# Fifteen questions about an antibody interface with a YdhG-like protein

The target is a YdhG-like domain-containing protein from unclassified Microbacteriaceae.

Target sequence: MAAPFLDAEDYLAHQSTDQANALRTLMDAIGESFPELEVTLAWNVPHFRQGKDYVAGLSAAKDWVSFSPWSKKVMGALRDRLAGYSTTENLIRIGLDHSIDTALFIDLVAARLDEIASDSGL

Starting antibody Fv, numbered sequentially along each chain: VH: EVQLEESGPELVKPGASVKISCKASGYDSTVYARNWLRQKPGQGLEWIGWVSKYKTKYNEKFKDKATLTADTSSSIVYMHLSSLTSDDNAVYFCTRRKFLDYKRYWGEGTLLTVSS VL: DILMTQTPLSLPVSLGDQASISCRSSQSLVNSNGNTLLEWYLQKPGQSPTLLIYKVSNRASGVPDRFSGSGSGTDFTLKISRVEAEDLGVYYCFQSRKYPLTFGAGTKLEVK

Predicted structure:
């Protein structure tokens, strides 16, 4: 159990070069596509949030990084594009091979944001 | 390195409309938000809004003046300015900011002159 | 809206002088991560603004160490330890904590 990190930058600084590069690639793509999202730590790992809603969670594992759109529905909706990934019910494992399909993960975030907006009647 | 190419200077008559473009090179996508700013002659900078393939966000001050769009098939975003008056005389900048390192790339600016 | 107040608006200097520019925000610029979202830009005549300092005190890549930023919460300062001719222009503080994004009115650094 790692000690609490100060923020997302601190979290990234404590990862291996390959883990940090993968996470930075994903976080840059998401944050630059959706500038209104905030990044905080939750459960001691980076999360994108819109207000009180969790939009995406990211973490490093020894041999991969993990991504969650915080929605089983979103995972299901993009299931065909996830066929090449190892997944759980709500997590996607992304190998450290440096070939990251950022468009997929941006689309997952967009779908989660659409889900949140629909729940609010917008 | 990202480079932003804005459309050239515009000279227009009052009441007209104009559409200013911003094309990204080196790091191509309308997926990433592009910001628009205004700088009137001899004055400071004002944020108009940002636009991406997915969303737009406006400064309420400019909501009835500016319409921001992104071309989903290219790296070009547009700002449409309507009902122009001499109050709209300014240089208009497009910018794009990197999320983690905060580096902001600026276009060279588009000079808009509304003359009677 | 967060108001960004810069002082002075005009700062005449001799080359080699130290310069100091103040920026005050009407609200805290600290986000939920504890980051303070305050930037400094330099705009030289006829050019686009360029980033000097982000998050109060971090110099952007390629910015000389004679530029330094400090401050906290709502009160911020940009210092130039030895002004050079290439430093002349208008300096802006900028906040990205809250929409609409807002700039200070600018401080023109110019030769006496």
């Amino acid at each position: 159990m790692a000690a609490p990190f100060l923020d997302a930058e601190d979290y990234l600084a404590h990862q291996s070069t390959d883990q940090a590069n993968a996470l930075r690639t994903l976080m840059d793509a998401i944050g630059e596509s959706f500038p209104e999202l905030e990044v905080t730590l939750a459960w001691n790992v980076p999360h994108f949030r819109q207000g009180k809603d969790y939009v995406a969670g990211l973490s490093a594992a020894k041999d991969w990084v993990s991504f969650s759109p915080w929605s089983k529905k979103v995972m299901g909706a993009l299931r065909d594009r996830l066929a090449g990934y190892s997944t759980t019910e709500n997590l996607i494992r992304i190998g450290l091979d440096h070939s990251i399909d950022t468009a997929l993960f941006i689309d997952l975030v967009a779908a989660r944001l659409d889900e949140i907006a629909s729940d609010s009647g917008l | 390195e990202v480079q932003l190419e804005e459309s050239g200077p515009e000279l227009v008559k009052p009441g007209a409309s104009v559409k200013i473009s911003c094309k990204a090179s080196g790091y191509d996508s309308t997926v990433y938000a592009r910001n628009w700013l205004r700088q009137k002659p001899g004055q400071g900078l004002e944020w108009i809004g940002w636009v991406s393939k997915y969303k737009t966000k406006y400064n309420e001050k400019f909501k009835d003046k500016a319409t921001l769009t992104a071309d989903t098939s290219s790296s070009i975003v547009y700002m449409h300015l309507s009902s122009l008056t001499s109050d709209d005389n300014a240089v208009y900048f497009c910018t794009r900011r990197k999320f983690l390192d905060y580096k902001r790339y600026w276009g060279e600016g588009t000079l808009l002159t509304v003359s009677s | 809206d967060i108001l960004m107040t810069q002082t002075p608006l005009s700062l005449p200097v001799s080359l080699g002088d130290q310069a100091s520019i103040s920026c005050r925000s009407s609200q805290s610029l600290v986000n939920s991560n504890g980051n303070t979202l305050l930037e400094w830009y330099l705009q030289k005549p006829g050019q686009s603004p360029t980033l000097l300092i982000y998050k109060v005190s971090n110099r952007a890549s390629g910015v000389p160490d004679r530029f330094s930023g400090s401050g906290s919460g709502t009160d911020f300062t940009l210092k130039i330890s030895r002004v050079e001719a290439e430093d002349l222009g208008v300096y802006y503080c900028f906040q990205s904590r809250k929409y609409p994004l807002t700039f200070g009115a600018g401080t023109k650094l110019e030769v006496k």

All structures and binding outcomes here are computational predictions, and none has been measured.

## 1. VH 31 and 98

Problem: What happens with the substitutions VH V31→L in CDR-H1 and K98→R in CDR-H3?

Solution: The mutant ranks better than the start and becomes the incumbent. L31 keeps the backbone hydrogen bond to target S33, and its longer side chain reaches A103 and I106 on a target helix. R98 lies against target D28 and E32, where lysine only grazed E32. Either substitution could supply the gain.

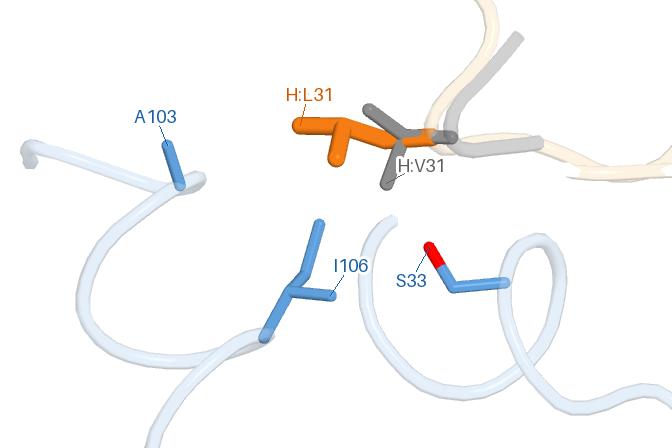
VH V31→L beside target S33, A103 and I106, with the old side chain gray, the new one orange and target residues blue. Dashes in these pictures mark polar contacts in a single prediction; the text counts only contacts that most of the models share.

## 2. VH 50, 98 and 99, VL 31

Problem: How does the incumbent take VH W50→F, R98→G and F99→R with VL N31→Y?

Solution: This mutant scores far below it. No reliable pose emerges, so only the old contacts offer clues. W50 covered target P35 and E36, R98 met the acidic helix, and F99 nestled against target G31, V39 and F48. A charged arginine probably suits that nonpolar patch poorly.

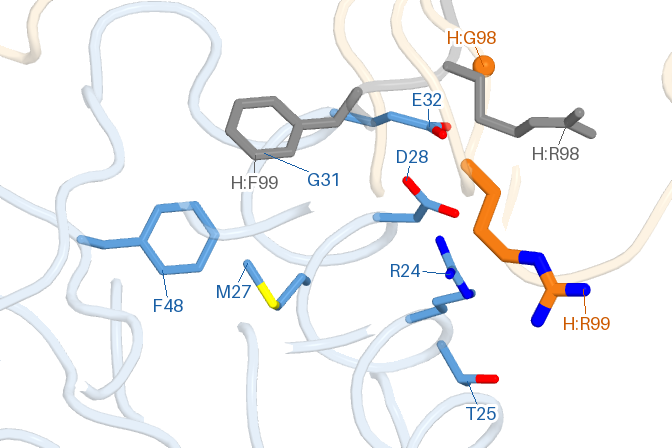
VH F99→R and R98→G overlaid on the earlier pose, near target D28, G31, E32 and F48.

## 3. VH 32, 54 and 100, VL 54

Problem: What comes of VH Y32→I, Y54→F and L100→K plus the VL framework substitution Y54→I?

Solution: The set is predicted to be strongly deleterious, and its pose is uncertain. Phenylalanine at VH 54 lacks the hydroxyl that can hydrogen-bond to target D107, while lysine at VH 100 brings a charge where leucine touched target L12 and M27. Both are plausible liabilities, but neither is isolated.

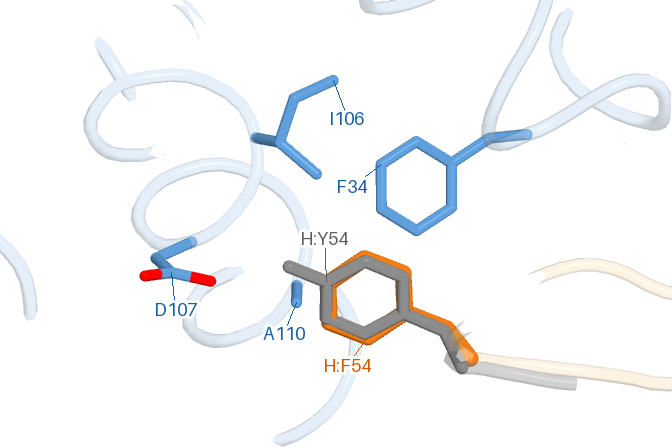
VH Y54→F with target F34, I106, D107 and A110.

## 4. VH 55 and 97, VL 56

Problem: Where do VH K55→R, VH R97→Y and VL V56→A leave the design?

Solution: It ranks far worse than the incumbent. R55, in CDR-H2, preserves the salt bridge to target E36 and adds contact with target F34. However, the pose moves, VH K57 loses its own bridge to E36, and VH R98 slips off target D28. The other substituted positions hardly meet the target, so any effect they have is probably indirect.

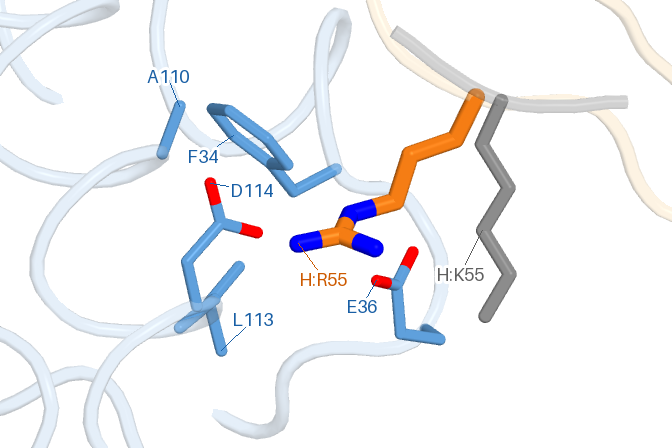
VH K55→R near target F34, E36 and L113.

## 5. VH 32, 52 and 99, VL 97

Problem: How do VH Y32→K, S52→Q and F99→L fare alongside VL R97→N?

Solution: Together they score far below the incumbent. K32 gains a salt bridge to target E32, and Q52 hydrogen-bonds to the target S33 backbone. But the smaller L99 no longer reaches target V39, and contacts with target L12, D28 and I106 drop away elsewhere. The new polar bonds apparently cannot offset the looser fit.

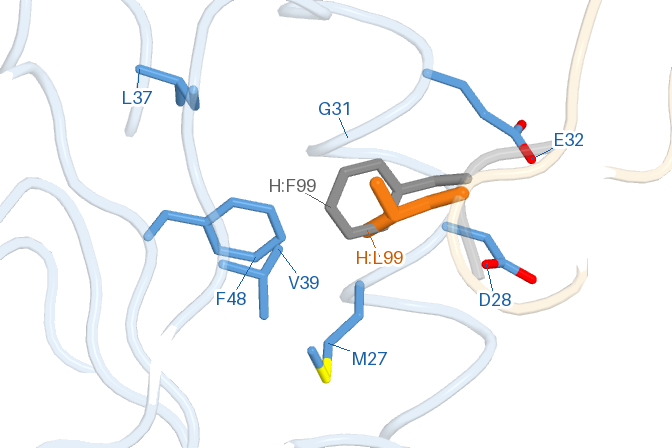
VH F99→L among target G31, V39 and F48.

## 6. VH 54 and 99, VL 32

Problem: What is the effect of VH Y54→M, VH F99→Y and VL S32→K?

Solution: The predicted effect is strongly deleterious, with no trustworthy pose. Methionine removes the ring that rested against target F34, I106 and A110, and lysine replaces a serine that hydrogen-bonded to target E38. Tyrosine at VH 99 may bury a hydroxyl without a partner, though the cause remains unresolved.

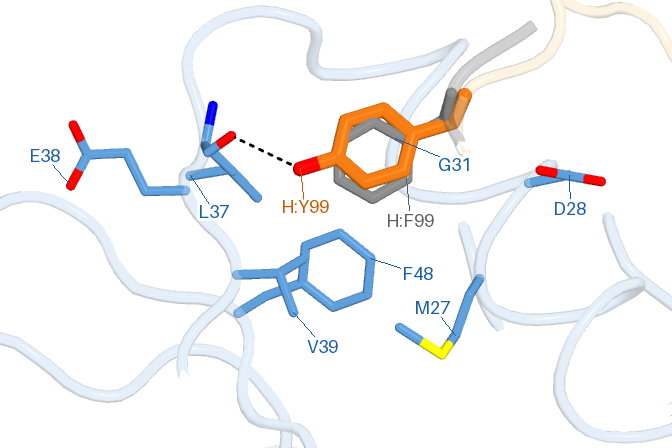
VH F99→Y near target G31, V39 and F48.

## 7. VH 52, 55 and 101

Problem: How does VH S52→N, K55→F and D101→K compare?

Solution: The mutant scores above the incumbent and takes its place. N52 hydrogen-bonds to the target S33 backbone. F55 gives up the salt bridge to target E36 and settles against target F34 and L113, suggesting that nonpolar contact can be worth more here than an ion pair. K101 makes no lasting contact, though its charge may complement the acidic target, and VH R98 now forms a salt bridge with target D28.

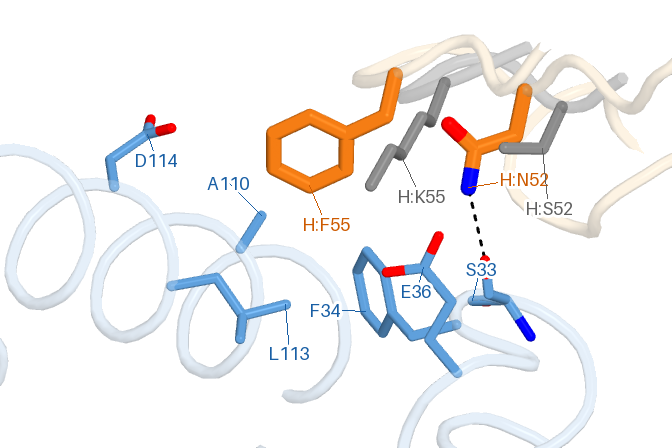
VH K55→F and S52→N with target S33, F34, E36 and L113.

## 8. VH 31, 52, 55 and 98

Problem: What follows from VH L31→V, N52→S, F55→K and R98→K?

Solution: The design ranks far worse. V31 loses target A103 and I106, K55 trades its nonpolar contacts for the bridge to target E36, and K98 only brushes target D28 and E32. S52 still bonds to target S33. This is the starting sequence plus VH D101→K, so that substitution alone cannot explain the progress.

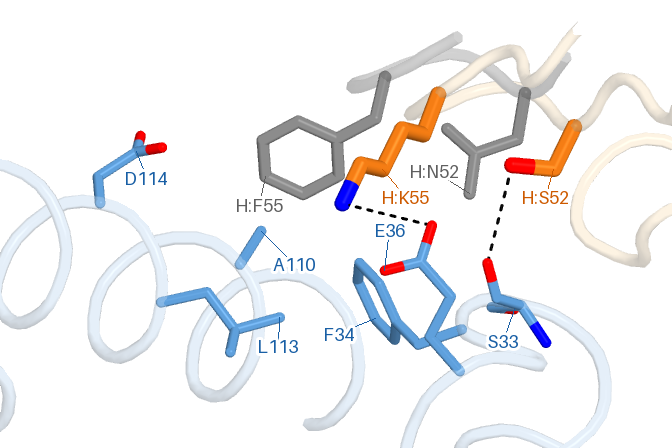
VH F55→K and N52→S with target S33, F34, E36 and L113.

## 9. VH 33 and 53, VL 97

Problem: What do VH A33→T, VH K53→S and VL R97→Y do?

Solution: They put the mutant far below the incumbent. T33 keeps alanine's contacts and adds a hydrogen bond to the target S33 backbone, while the other substitutions remove basic residues that skimmed target D107 and E38. VH R96 and R98 lose packing against target E32. Crowding by threonine or the loss of positive charge could be responsible.

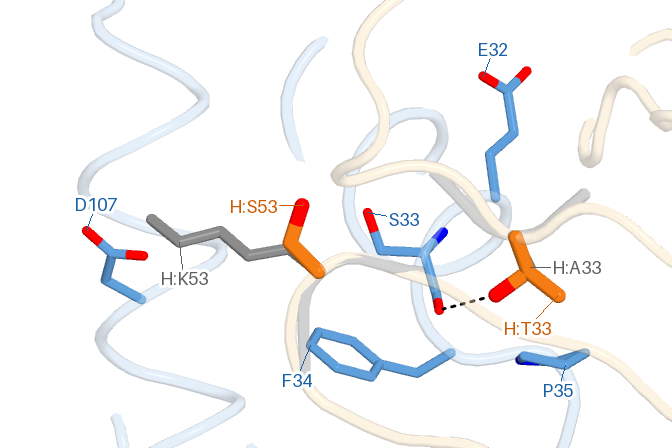
VH A33→T and K53→S near target E32, S33, P35 and D107.

## 10. VH 31 and 97, VL 60

Problem: How does the combination of VH L31→V, VH R97→F and VL A60→Y rank?

Solution: It ranks far worse than the incumbent. V31 still touches target I106 but falls short of A103, and VH K57 loses its bridge to target E36. F97 remains marginal to the interface but removes a positive charge near target E32, which may matter. VL Y60 makes no steady contact.

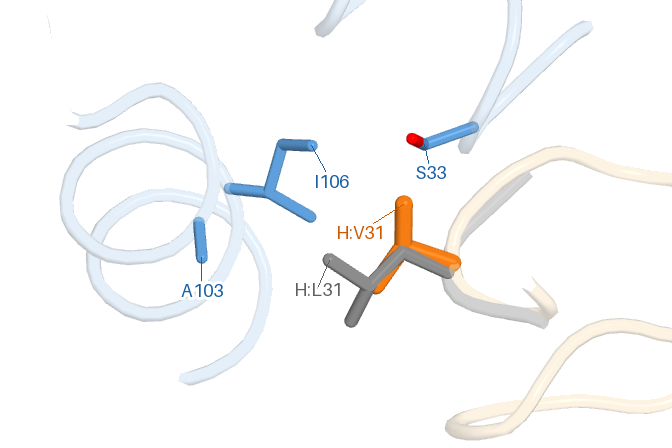
VH L31→V beside target S33, A103 and I106.

## 11. VH 97, VL 99

Problem: What happens when VH R97→Y accompanies VL Y99→P in CDR-L3?

Solution: The pair is predicted to be deleterious. P99 still touches target E36, Y97 grazes target E32, and VH F55 even gains target A110, so the contacts do not explain the decline. Every mutant replacing VH R97 so far has lost ground, though always with other substitutions present.

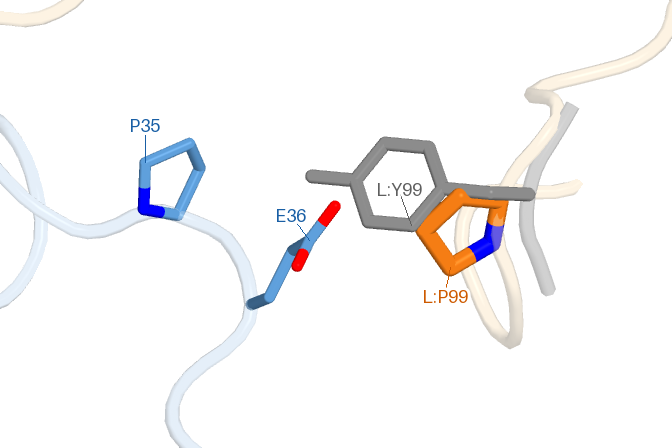
VL Y99→P next to target P35 and E36.

## 12. VH 55 and 100, VL 32 and 99

Problem: What results from VH F55→L and L100→F with VL S32→G and Y99→F?

Solution: This mutant ranks better and is the new incumbent. VH F100 keeps the backbone hydrogen bond to target D28 and contact with R24 and M27, while its ring extends to target E9 and L12. VL F99 adds target P35. L55 retains target F34 but loses L113, and VL G32 surrenders the hydrogen bond to target E38. The added ring contacts plausibly outweigh these losses.

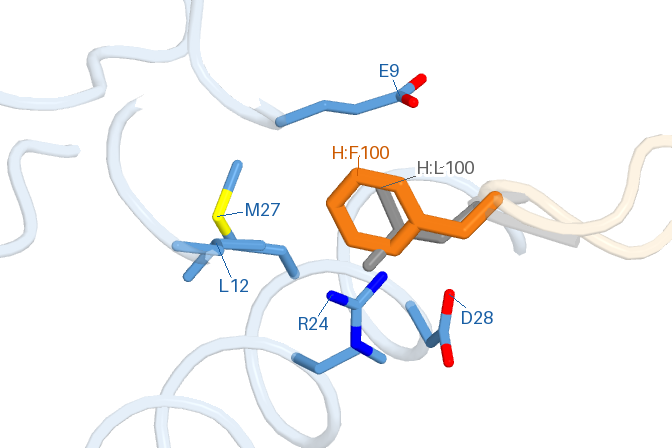
VH L100→F among target E9, L12, R24, M27 and D28.

## 13. VH 32 and 100, VL 99

Problem: How do VH Y32→K, VH F100→L and VL F99→Y perform?

Solution: The mutant scores below the incumbent. L100 withdraws from target E9 and L12, and VL Y99 lets go of target P35, which fits the idea that the phenylalanines help. As in mutant 5, K32 forms a salt bridge with target E32 while VH Y54 loses target I106, so the lysine may share the blame.

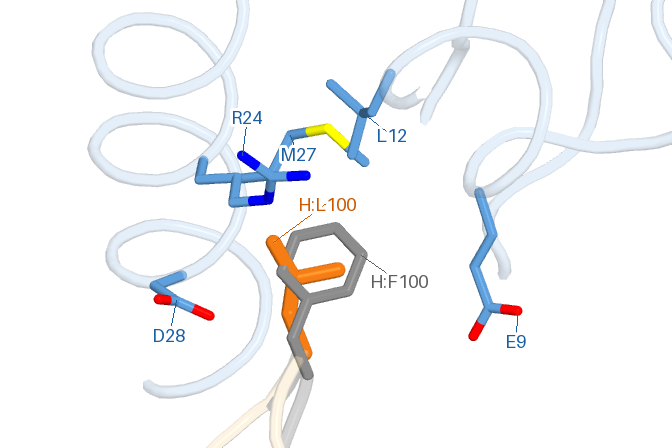
VH F100→L among target E9, L12, R24, M27 and D28.

## 14. VH 33 and 100

Problem: What is the outcome of VH A33→L and F100→R?

Solution: The design ranks far worse and cannot be placed dependably on the target. A33 sat against target P35 with its backbone bonded to that of target E32, a close approach that leucine may obstruct. Arginine at VH 100 would face nonpolar target L12 and M27 and the like-charged R24.

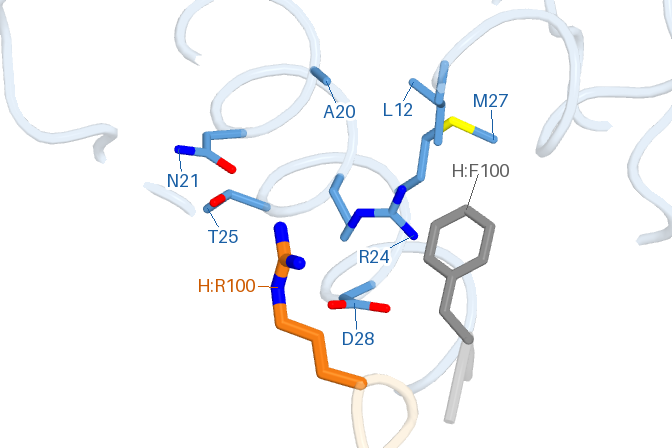
VH F100→R overlaid on the earlier pose, near target L12, R24, M27 and D28.

## 15. VH 98 and 99

Problem: How does CDR-H3 respond to VH R98→N and F99→G?

Solution: The substitutions are predicted to be strongly deleterious, leaving no convincing pose. Asparagine cannot reproduce the salt bridges to target D28 and E32. Glycine removes the ring that fitted among target M27, G31, V39 and F48, and may also loosen the loop.

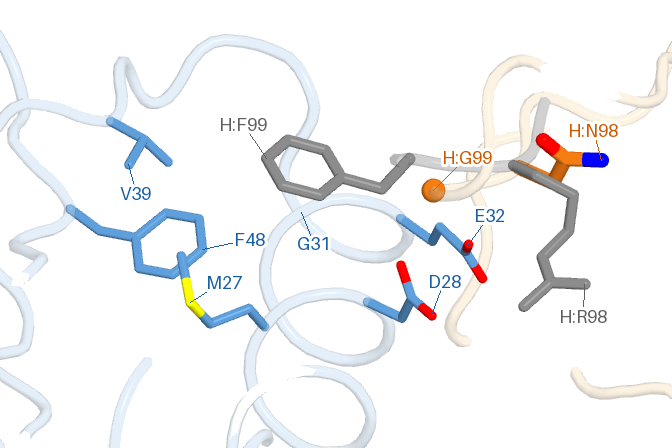
VH F99→G and R98→N overlaid on the earlier pose, near target D28, E32, V39 and F48.

## What the predictions favor

Mutant 12 is the overall best, ranking far better than the start with a confidently modelled interface. It carries VH V31→L, S52→N, K55→L, K98→R, L100→F and D101→K, plus VL S32→G and Y99→F.

Final sequence: VH: EVQLEESGPELVKPGASVKISCKASGYDSTLYARNWLRQKPGQGLEWIGWVNKYLTKYNEKFKDKATLTADTSSSIVYMHLSSLTSDDNAVYFCTRRRFFKYKRYWGEGTLLTVSS VL: DILMTQTPLSLPVSLGDQASISCRSSQSLVNGNGNTLLEWYLQKPGQSPTLLIYKVSNRASGVPDRFSGSGSGTDFTLKISRVEAEDLGVYYCFQSRKFPLTFGAGTKLEVK

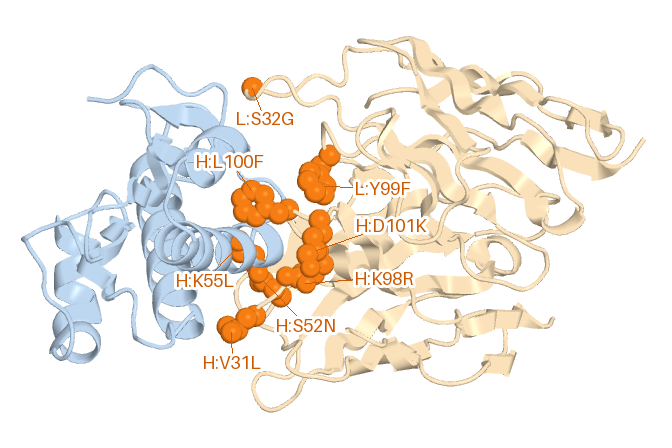
The final complex, with the target pale blue, the binder pale orange and side chains that differ from the start as orange spheres.

No substitution was tested alone, so these preferences are inferences. The predictions favor basic residues facing the target's acidic helix, with VH R96 at E32 and VH R98 at D28 and E32. Next to them, they favor phenylalanines: VH F99 against target G31, V39 and F48, and VH F100 against target L12, R24 and M27.

The target surface around F34, A103, I106 and A110 suits nonpolar side chains, with leucine at VH 31, leucine or phenylalanine at VH 55, and tyrosine at VH 54 also bonding to target D107. Target P35 and E36 are covered by VH W50 and VL F99. Alanine at VH 33 allows a close backbone approach, while VH N52 and VL N33 hydrogen-bond to the target backbone at S33 and V39.

The predictions argue against charge at VH 99 or 100, a smaller side chain at VH 99, bulk at VH 33, and replacing VH Y32, Y54 or R97. An extra salt bridge or hydrogen bond is not enough to raise predicted affinity when the surrounding fit suffers.